The target is a HEAT repeat protein from Actinomycetes, or possibly one domain of it: MAKSQAELRAQLSDIEPDEHTYAGIGPEDVEALTALMHDEEGWLAARAVHALSRVDDGSARRAVRSAAESPRLEVAAAAASCAARLPGREADEVLARLLDDRRPAVRKVAVRSVTDRNASSLRRRVADLASSDDDPRIRDVAGRRSSSFTAD

The starting design is a 93-residue minibinder: MKTLKEIFLEPIEKYGSNAEQLIFVLTNYDVFLGEFDSKDPKELLKEIIKIMVEVLKELAKEGKYNVKKILKKAAEKDPDFKEVYKRIKKELQ

A model of the two together, with the target as the first chain:
């Protein structure tokens, strides 16, 4: 039975979430979670993205991908953090977009979220950022991240 | 012109209402503080650590956060934060 936005808000309110925080959330809850992703409170909007990323459902995955396009910093950053939960191609698409985000905080989370499991082109993109990013802090973190890749 | 403390507090006030968002702010401290002009990043880091300790002690007094657990999770999530974490942890005991 689908949970209401109020029920989901209450369930998702843990200061320090664990797997019980997300218990029983399924495909029937995607509509309400997508609405919460647009809630004015940043913590709830970000937490809704994390909840959506745990639902094995096409509509939930589409919602996470749409979060990557959000003008809200906390929502886009949550999408970057959650990208590993997406199927490999979708994860790569989300992270590729977020590596080009105009906001350095989003790009930093995206750089940290790229791993050896991601496409080699994405890992090369991170390596390129070590010299090409406009922000010296992003260049530094990209350099350190790219040096840790074992596959290329 | 904002002080270093104000620059660090602003993201916490805007985003840091739970552990996930506080970890986000802590692990992106350098980006949020990137507009602060400093020619010596090592000296800037020392000042930021002092400010982080001051702010985190106040958050711990409020009781809303388990600050030590949050810092440990941030260090586990971000290797670059691990060295910062070691210095902060020592100051928070």

The site runs across several target helices and loops. At one end, a loop presents Ile15 and Glu16 near Trp43 and Arg47. The middle is a nonpolar patch of Leu73, Ala77, Pro104, Ala105 and Val109, and beyond it lie the positively charged Lys108, Arg112, Arg137 and Arg144. The binder lays its second helix across this surface.

Every structure and binding outcome here is computed, not measured. Each mutant is built on the running best and compared with it, beginning with the starting design. Mutations are always in the binder.

## Mutant 1: Val31Ala + Tyr65Arg + Asp78Glu

Val31 rests on the target's Pro104 and Ala105, Tyr65 on its Ile15, and Asp78 forms a salt bridge with its Arg112. The way I see it, this trio is a large predicted loss for binding. No reliable pose emerges. Shrinking the valine and putting a charge beside Ile15 could both cost nonpolar packing.

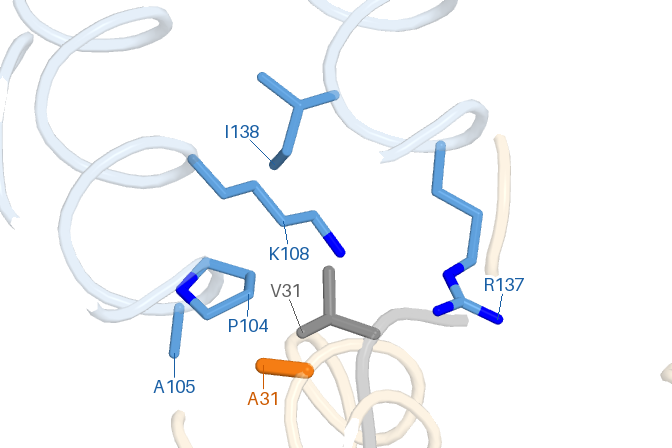
Val31Ala near the target's Pro104 and Ala105, with the old side chain gray, the new one orange and target residues blue. Only one of the repeated predictions is pictured each time, with dashes for its possible hydrogen bonds; the text goes by what most predictions agree on, which may be fewer bonds.

## Mutant 2: Ala19Gln + Lys69Tyr

Ala19 makes a backbone-to-backbone hydrogen bond with target Ile15 and touches target Glu16, which also pairs with Lys69. This variant is a drop, predicted to bind worse. Its placement is uncertain, but tyrosine cannot supply lysine's charge, and glutamine may crowd the loop.

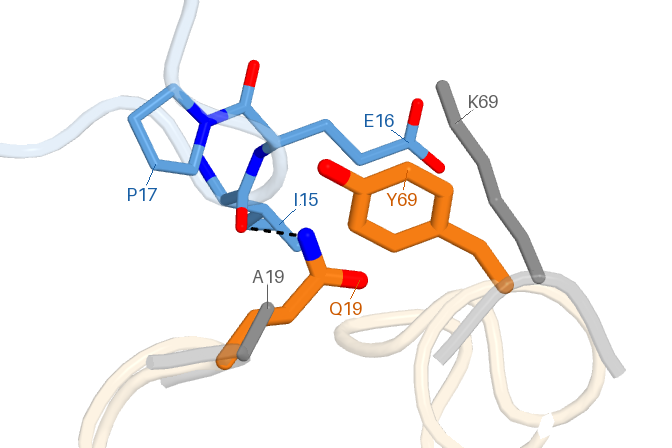
Ala19Gln + Lys69Tyr beside the target's Ile15, Glu16 and Pro17.

## Mutant 3: Asn28Phe + Lys69Glu

Asn28 only grazes the target's Ala105, Lys108, Val109 and Arg112, while Lys69 pairs with its Glu16. These mutations are expected to lower affinity sharply, and they leave no trustworthy pose. Glutamate would probably repel Glu16, and the ring may not fit at 28.

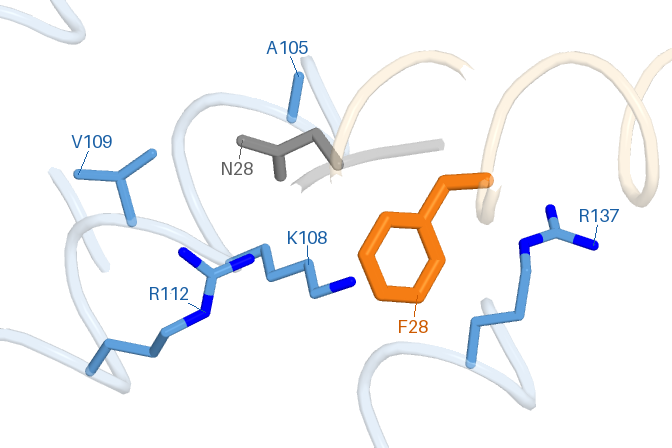
Asn28Phe laid onto the earlier pose, near target Ala105, Lys108, Val109 and Arg112.

## Mutant 4: Tyr15Thr + Asp30Asn

Tyr15, in the first helix, lies against target Leu73 and Glu74. Asp30 forms a salt bridge with target Lys108 and a backbone hydrogen bond with target Arg137. I read this pair as a large predicted loss, with no settled docking position. Threonine lacks the ring's reach and asparagine lacks the charge, so either could be responsible.

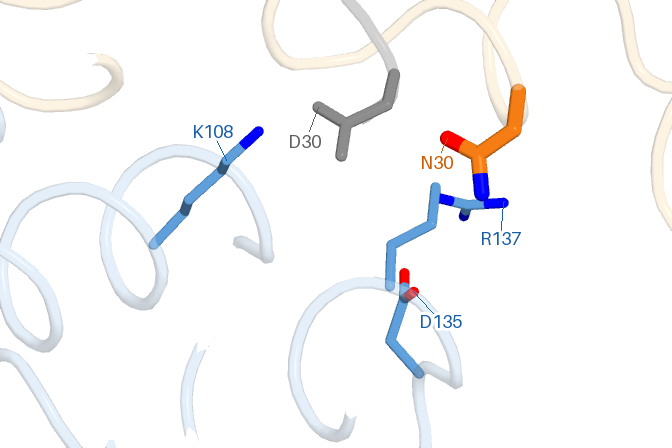
Asp30Asn laid onto the earlier pose, near target Lys108 and Arg137.

## Mutant 5: Phe24Tyr + Asn28Leu

Phe24 sits on the target's Leu73, Ala77 and Val109, and Asn28 hovers one helical turn along, near its Ala105. The variant is a drop, modelled to bind far worse. Without a dependable pose, I can only suggest that the nonpolar patch offers tyrosine's hydroxyl no partner, or that leucine is too bulky at 28.

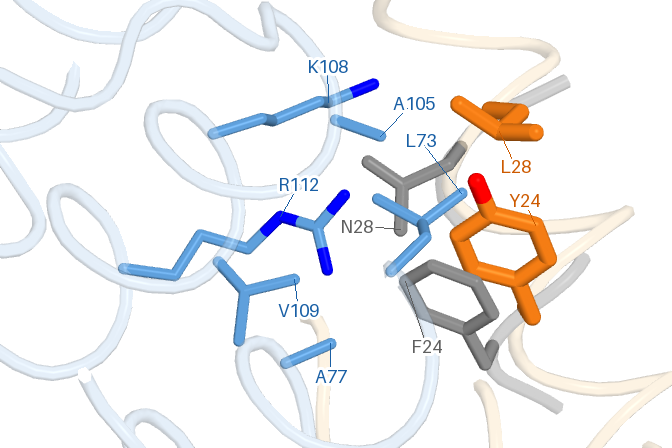
Phe24Tyr + Asn28Leu laid onto the earlier pose, near target Leu73, Ala77, Ala105 and Val109.

## Mutant 6: Leu26Trp + Asp30Glu

Leu26 has no lasting contact with the target, whereas Asp30 engages its Lys108 and Arg137. The pair is expected to lower affinity greatly, and the complex cannot be placed with confidence. Glutamate keeps the charge, so its extra length or tryptophan's bulk is the likelier problem.

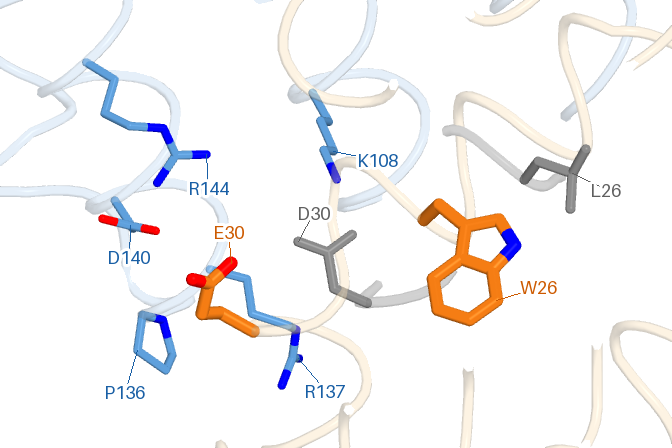
Leu26Trp + Asp30Glu laid onto the earlier pose, near target Lys108, Arg137 and Arg144.

## Mutant 7: Asn28Phe + Lys69Glu + Val84Ile

This repeats mutant 3, replacing the lightly touching Asn28 and the partner of target Glu16, and also changes Val84, which has no steady target contact. To my eye, it is a predicted loss. The setback is milder with Ile84, but the pose remains unreliable and no contact explains the difference.

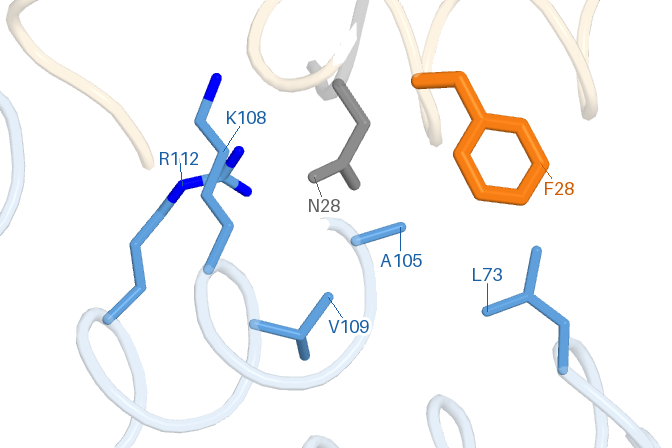
Asn28Phe laid onto the earlier pose, near target Leu73, Ala105 and Val109.

## Mutant 8: Asn18His + Leu44Gln

Asn18, in the loop before the second helix, touches target Ile15. Leu44, in the third helix, makes no consistent target contact. This variant is a keeper, predicted to bind better, and becomes the running best.

His18 keeps the Ile15 contact, leans on target Trp43 and hydrogen-bonds to the backbone of target Ser13, while binder Ser17 lets go of Trp43. A flat ring with polar nitrogens plausibly suits a spot offering both packing and a hydrogen bond. Gln44 stays off the interface, though an indirect contribution cannot be excluded.

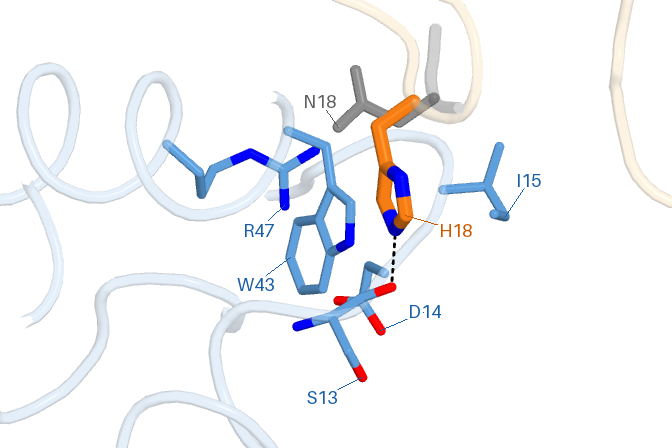
Asn18His among the target's Ser13, Ile15 and Trp43.

## Mutant 9: Tyr15Phe + Asn66Leu + Lys73Met

Tyr15 covers target Leu73 and Glu74, while binder Asn66 and Lys73 just brush target Glu16 and Pro17, respectively. The trio is expected to lower affinity steeply. No credible pose results. Each mutation removes a polar group, which may be unwelcome beside the target's glutamates.

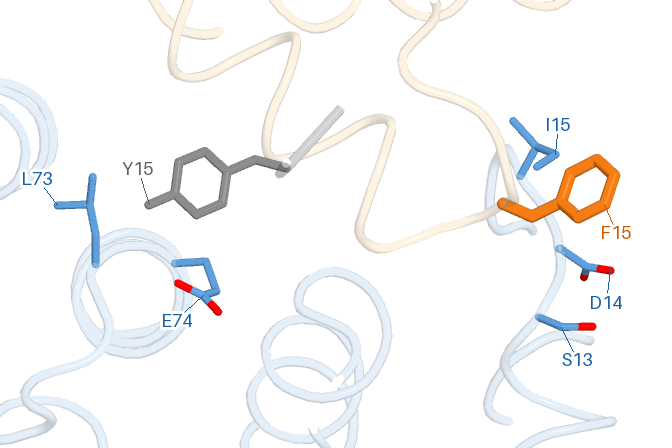
Tyr15Phe laid onto the earlier pose, near target Leu73 and Glu74.

## Mutant 10: His18Arg + Asp78Gln

His18 engages the target's Ser13, Ile15 and Trp43, and Asp78 pairs with its Arg112. The way I see it, this is a large predicted loss. The pose is uncertain, but charge is a reasonable suspect: arginine brings a positive group near target Arg47, and glutamine gives up the negative one facing Arg112.

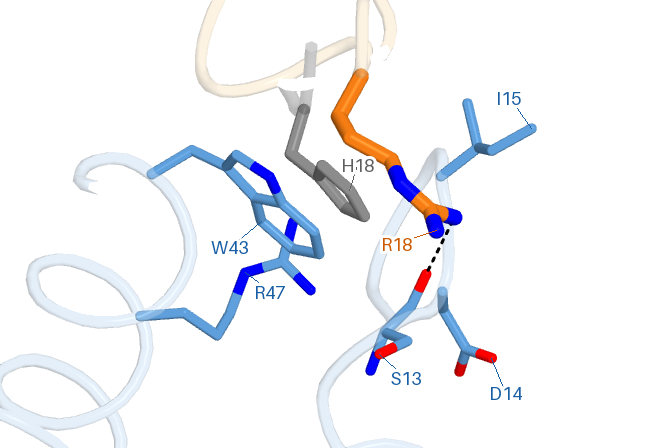
His18Arg near target Ser13, Ile15, Trp43 and Arg47.

## Mutant 11: Gln21Lys + Tyr65His

Gln21 touches target Ala46, and Tyr65 rests on target Ile15. The variant is a drop, computed to bind far worse, with no convincing pose. Lysine may be unwelcome near target Arg47, and histidine offers Ile15 a smaller, more polar ring.

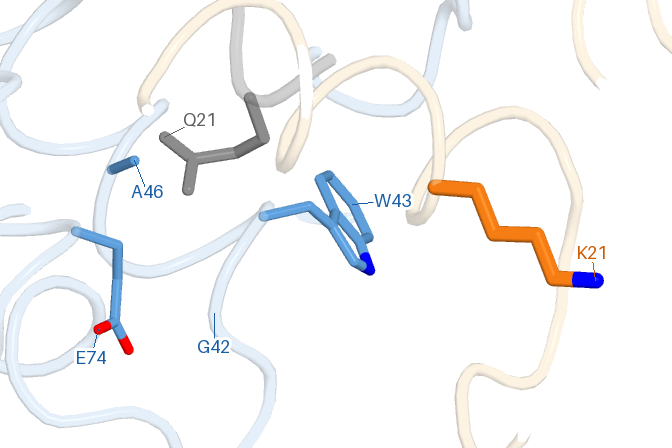
Gln21Lys laid onto the earlier pose, near target Trp43 and Ala46.

## Mutant 12: Phe24Val + Lys69Tyr + Lys77Tyr

Phe24 now spans the target's Leu73, Ala77, Ala105 and Val109. Lys69 pairs with target Glu16, and binder Lys77 has no steady partner. These mutations are expected to lower affinity substantially.

Val24 reaches only Ala77, Tyr69 touches Glu16 without a salt bridge, and Tyr77 merely skims target Ser81, Val109 and Arg112. Binder Asn66 gains a hydrogen bond to Glu16, but Ala19 loses touch with that residue and Thr27 loses a backbone hydrogen bond to Arg112. The uncovered nonpolar patch and the missing charge pair probably both hurt.

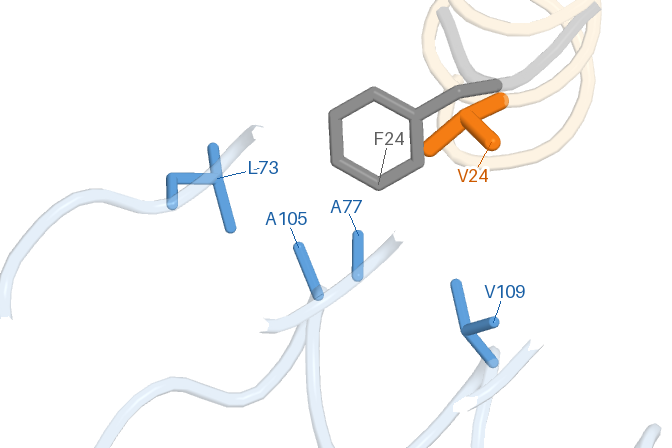
Phe24Val over target Leu73, Ala77, Ala105 and Val109.

## Mutant 13: Glu20Asp + Lys77Glu

Glu20, early in the second helix, forms a salt bridge with target Arg47, hydrogen-bonds to its Tyr22 and touches its His50. Lys77 has no steady target contact. I read the pair as a predicted gain, and it becomes the running best.

Asp20 keeps the salt bridge and touches target Pro17 instead of Tyr22 and His50. Binder His18 now reaches Arg47, while Gln21 leaves target Ala46, and Thr27 loses its backbone hydrogen bond to target Arg112. The contacts alone don't explain the gain. The shorter acid may fit more snugly, or Glu77, though it has no steady contact either, may complement the target's positive charges from a distance.

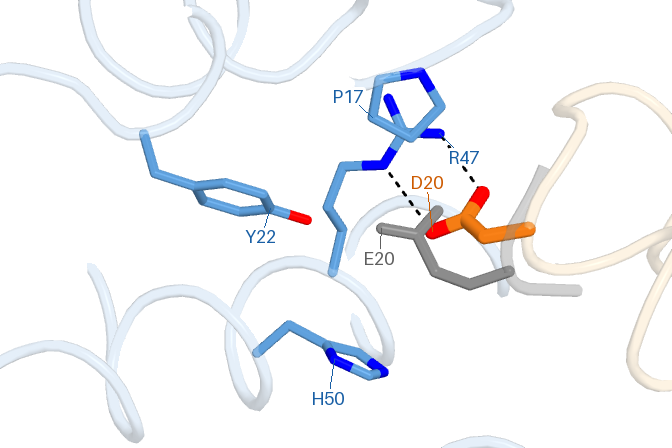
Glu20Asp near target Pro17, Tyr22, Arg47 and His50.

## Mutant 14: Ala19Val + Asn28Phe + Lys73Glu

Ala19 sits against target Ile15 and Glu16, Asn28 now rests on target Ala105, and binder Lys73 grazes target Pro17. This variant is a drop, predicted to bind far worse, and it finds no reliable pose. Added bulk at 19 or 28 could hold the surfaces apart. Phe28 has now appeared repeatedly in poorer designs, though never alone.

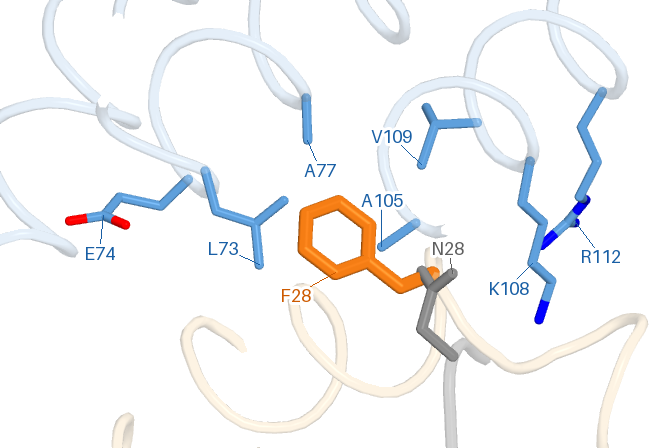
Asn28Phe near target Ala105, Lys108 and Val109.

## Mutant 15: Pro11Lys + Lys61Glu + Lys69Arg

Pro11 and Lys61, in the first and third helices, lack steady target contacts. Lys69 pairs with target Glu16. The trio is expected to raise affinity and is carried forward as the running best.

Arg69 preserves the salt bridge, and Lys11 and Glu61 stay off the interface. The new contacts appear elsewhere: binder Phe32 reaches target Ala105, and Phe36 settles on target Asp134 and Asp135. Removing a proline may steady the first helix, and arginine may hold Glu16 better, but the credit cannot be divided.

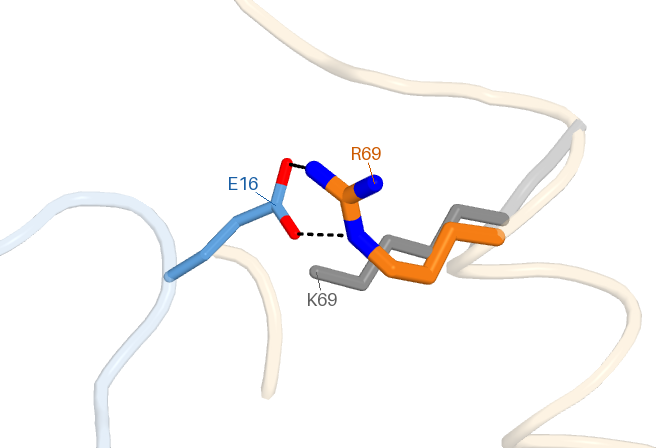
Lys69Arg beside target Glu16.

## Mutant 16: His18Ile + Asp80Glu

His18 hydrogen-bonds to target Ser13 and touches its Ile15, Trp43 and Arg47. Asp80, in the fifth helix, pairs with target Arg144. As I see it, this is a large predicted loss.

Glu80 keeps its salt bridge. Ile18 still meets Ile15 and Trp43 but loses Ser13 and Arg47, suggesting that nonpolar packing alone is insufficient here. Farther away, binder Gly34 loses a backbone hydrogen bond to target Arg137 and Phe36 leaves target Asp134 and Asp135, so the longer Glu80 may also shift that end.

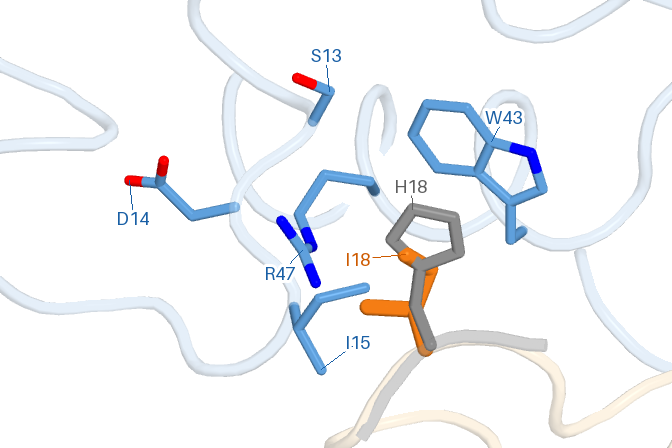
His18Ile among target Ser13, Ile15, Trp43 and Arg47.

## Mutant 17: Tyr15Arg + Val31Ala

Tyr15 lies on target Leu73 and Glu74. Val31 covers target Pro104 and Ala105, and its backbone hydrogen-bonds to target Arg137. The variant is a drop, modelled to bind far worse.

Arg15 abandons the tyrosine's partners for a backbone-to-backbone hydrogen bond with target Trp43. Ala31 keeps its packing partners but loses the Arg137 bond. Binder Asp30 gains packing on Arg137 and Asp78 pairs with target Lys108, yet Phe24, Gly34 and Phe36 lose hold of target Val109, Arg137 and Asp134, respectively. The binder probably sits less well on the nonpolar patch.

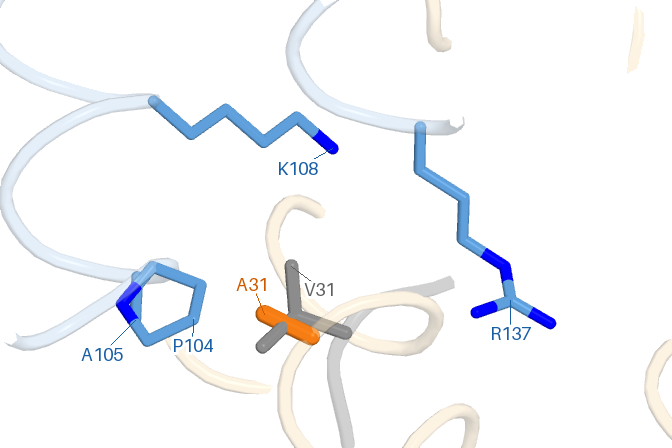
Val31Ala near target Pro104, Ala105 and Arg137.

## Mutant 18: Ala19Asn + Arg69Ala

Ala19 holds target Ile15 through its backbone and touches target Glu16, the partner of Arg69. These mutations are expected to lower affinity sharply.

Asn19 keeps those contacts and adds packing on Ile15, but Ala69 no longer reaches the target. Binder Phe24, Asn28 and Phe36 also slip off target Leu73, Ala105 and Asp134, respectively. The lost salt bridge is the obvious suspect, although the larger residue at 19 could be nudging the helix.

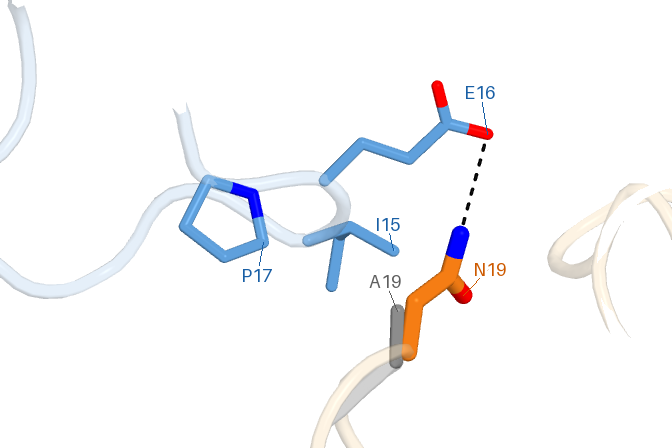
Ala19Asn beside target Ile15, Glu16 and Pro17.

## What this target wants

The overall best is mutant 15, carrying Pro11Lys + Asn18His + Glu20Asp + Leu44Gln + Lys61Glu + Lys69Arg + Lys77Glu. It is predicted to bind far better than the starting design, with a confidently modelled interface.

Its sequence is: MKTLKEIFLEKIEKYGSHADQLIFVLTNYDVFLGEFDSKDPKEQLKEIIKIMVEVLKELAEEGKYNVKRILKKAAEEDPDFKEVYKRIKKELQ

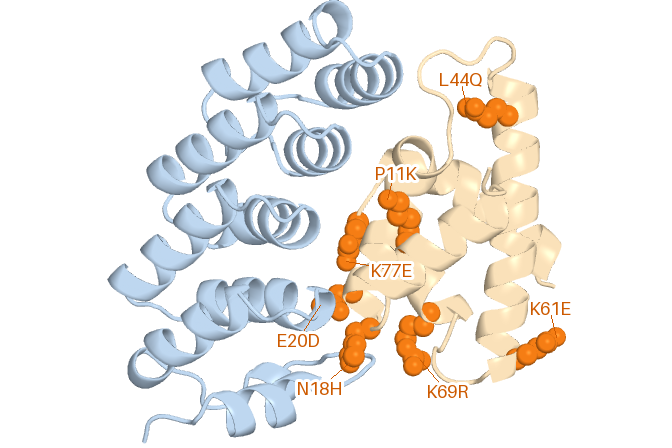
The final complex, with the target pale blue, the binder pale orange and side chains that differ from the start as orange spheres.

Since mutations came in groups, preferences at single positions are inferences. At the target's Ile15 loop, the predictions favor a binder with histidine at 18 for both packing and hydrogen bonding, a small alanine at 19, and tyrosine at 65. They also favor a positive residue at 69 facing target Glu16 and an acid at 20 facing target Arg47, with arginine and aspartate in the best design.

Over the nonpolar middle, they favor keeping the binder's Tyr15, Phe24, Val31 and Phe32, with a modest asparagine at 28. At the positive end, they favor aspartates at 30, 78 and 80, facing target Lys108, Arg112 and Arg144. Binder Thr27 adds hydrogen bonds to Lys108 and Arg112, the backbone around 30 to 34 holds target Arg137, and Phe36 covers the target's Asp134 to Pro136.

The predictions argue against added bulk at 19 or 28, replacing the rings at 15, 18 or 24, removing or reversing the charge at 69, and neutralizing or lengthening the aspartates at the positive end.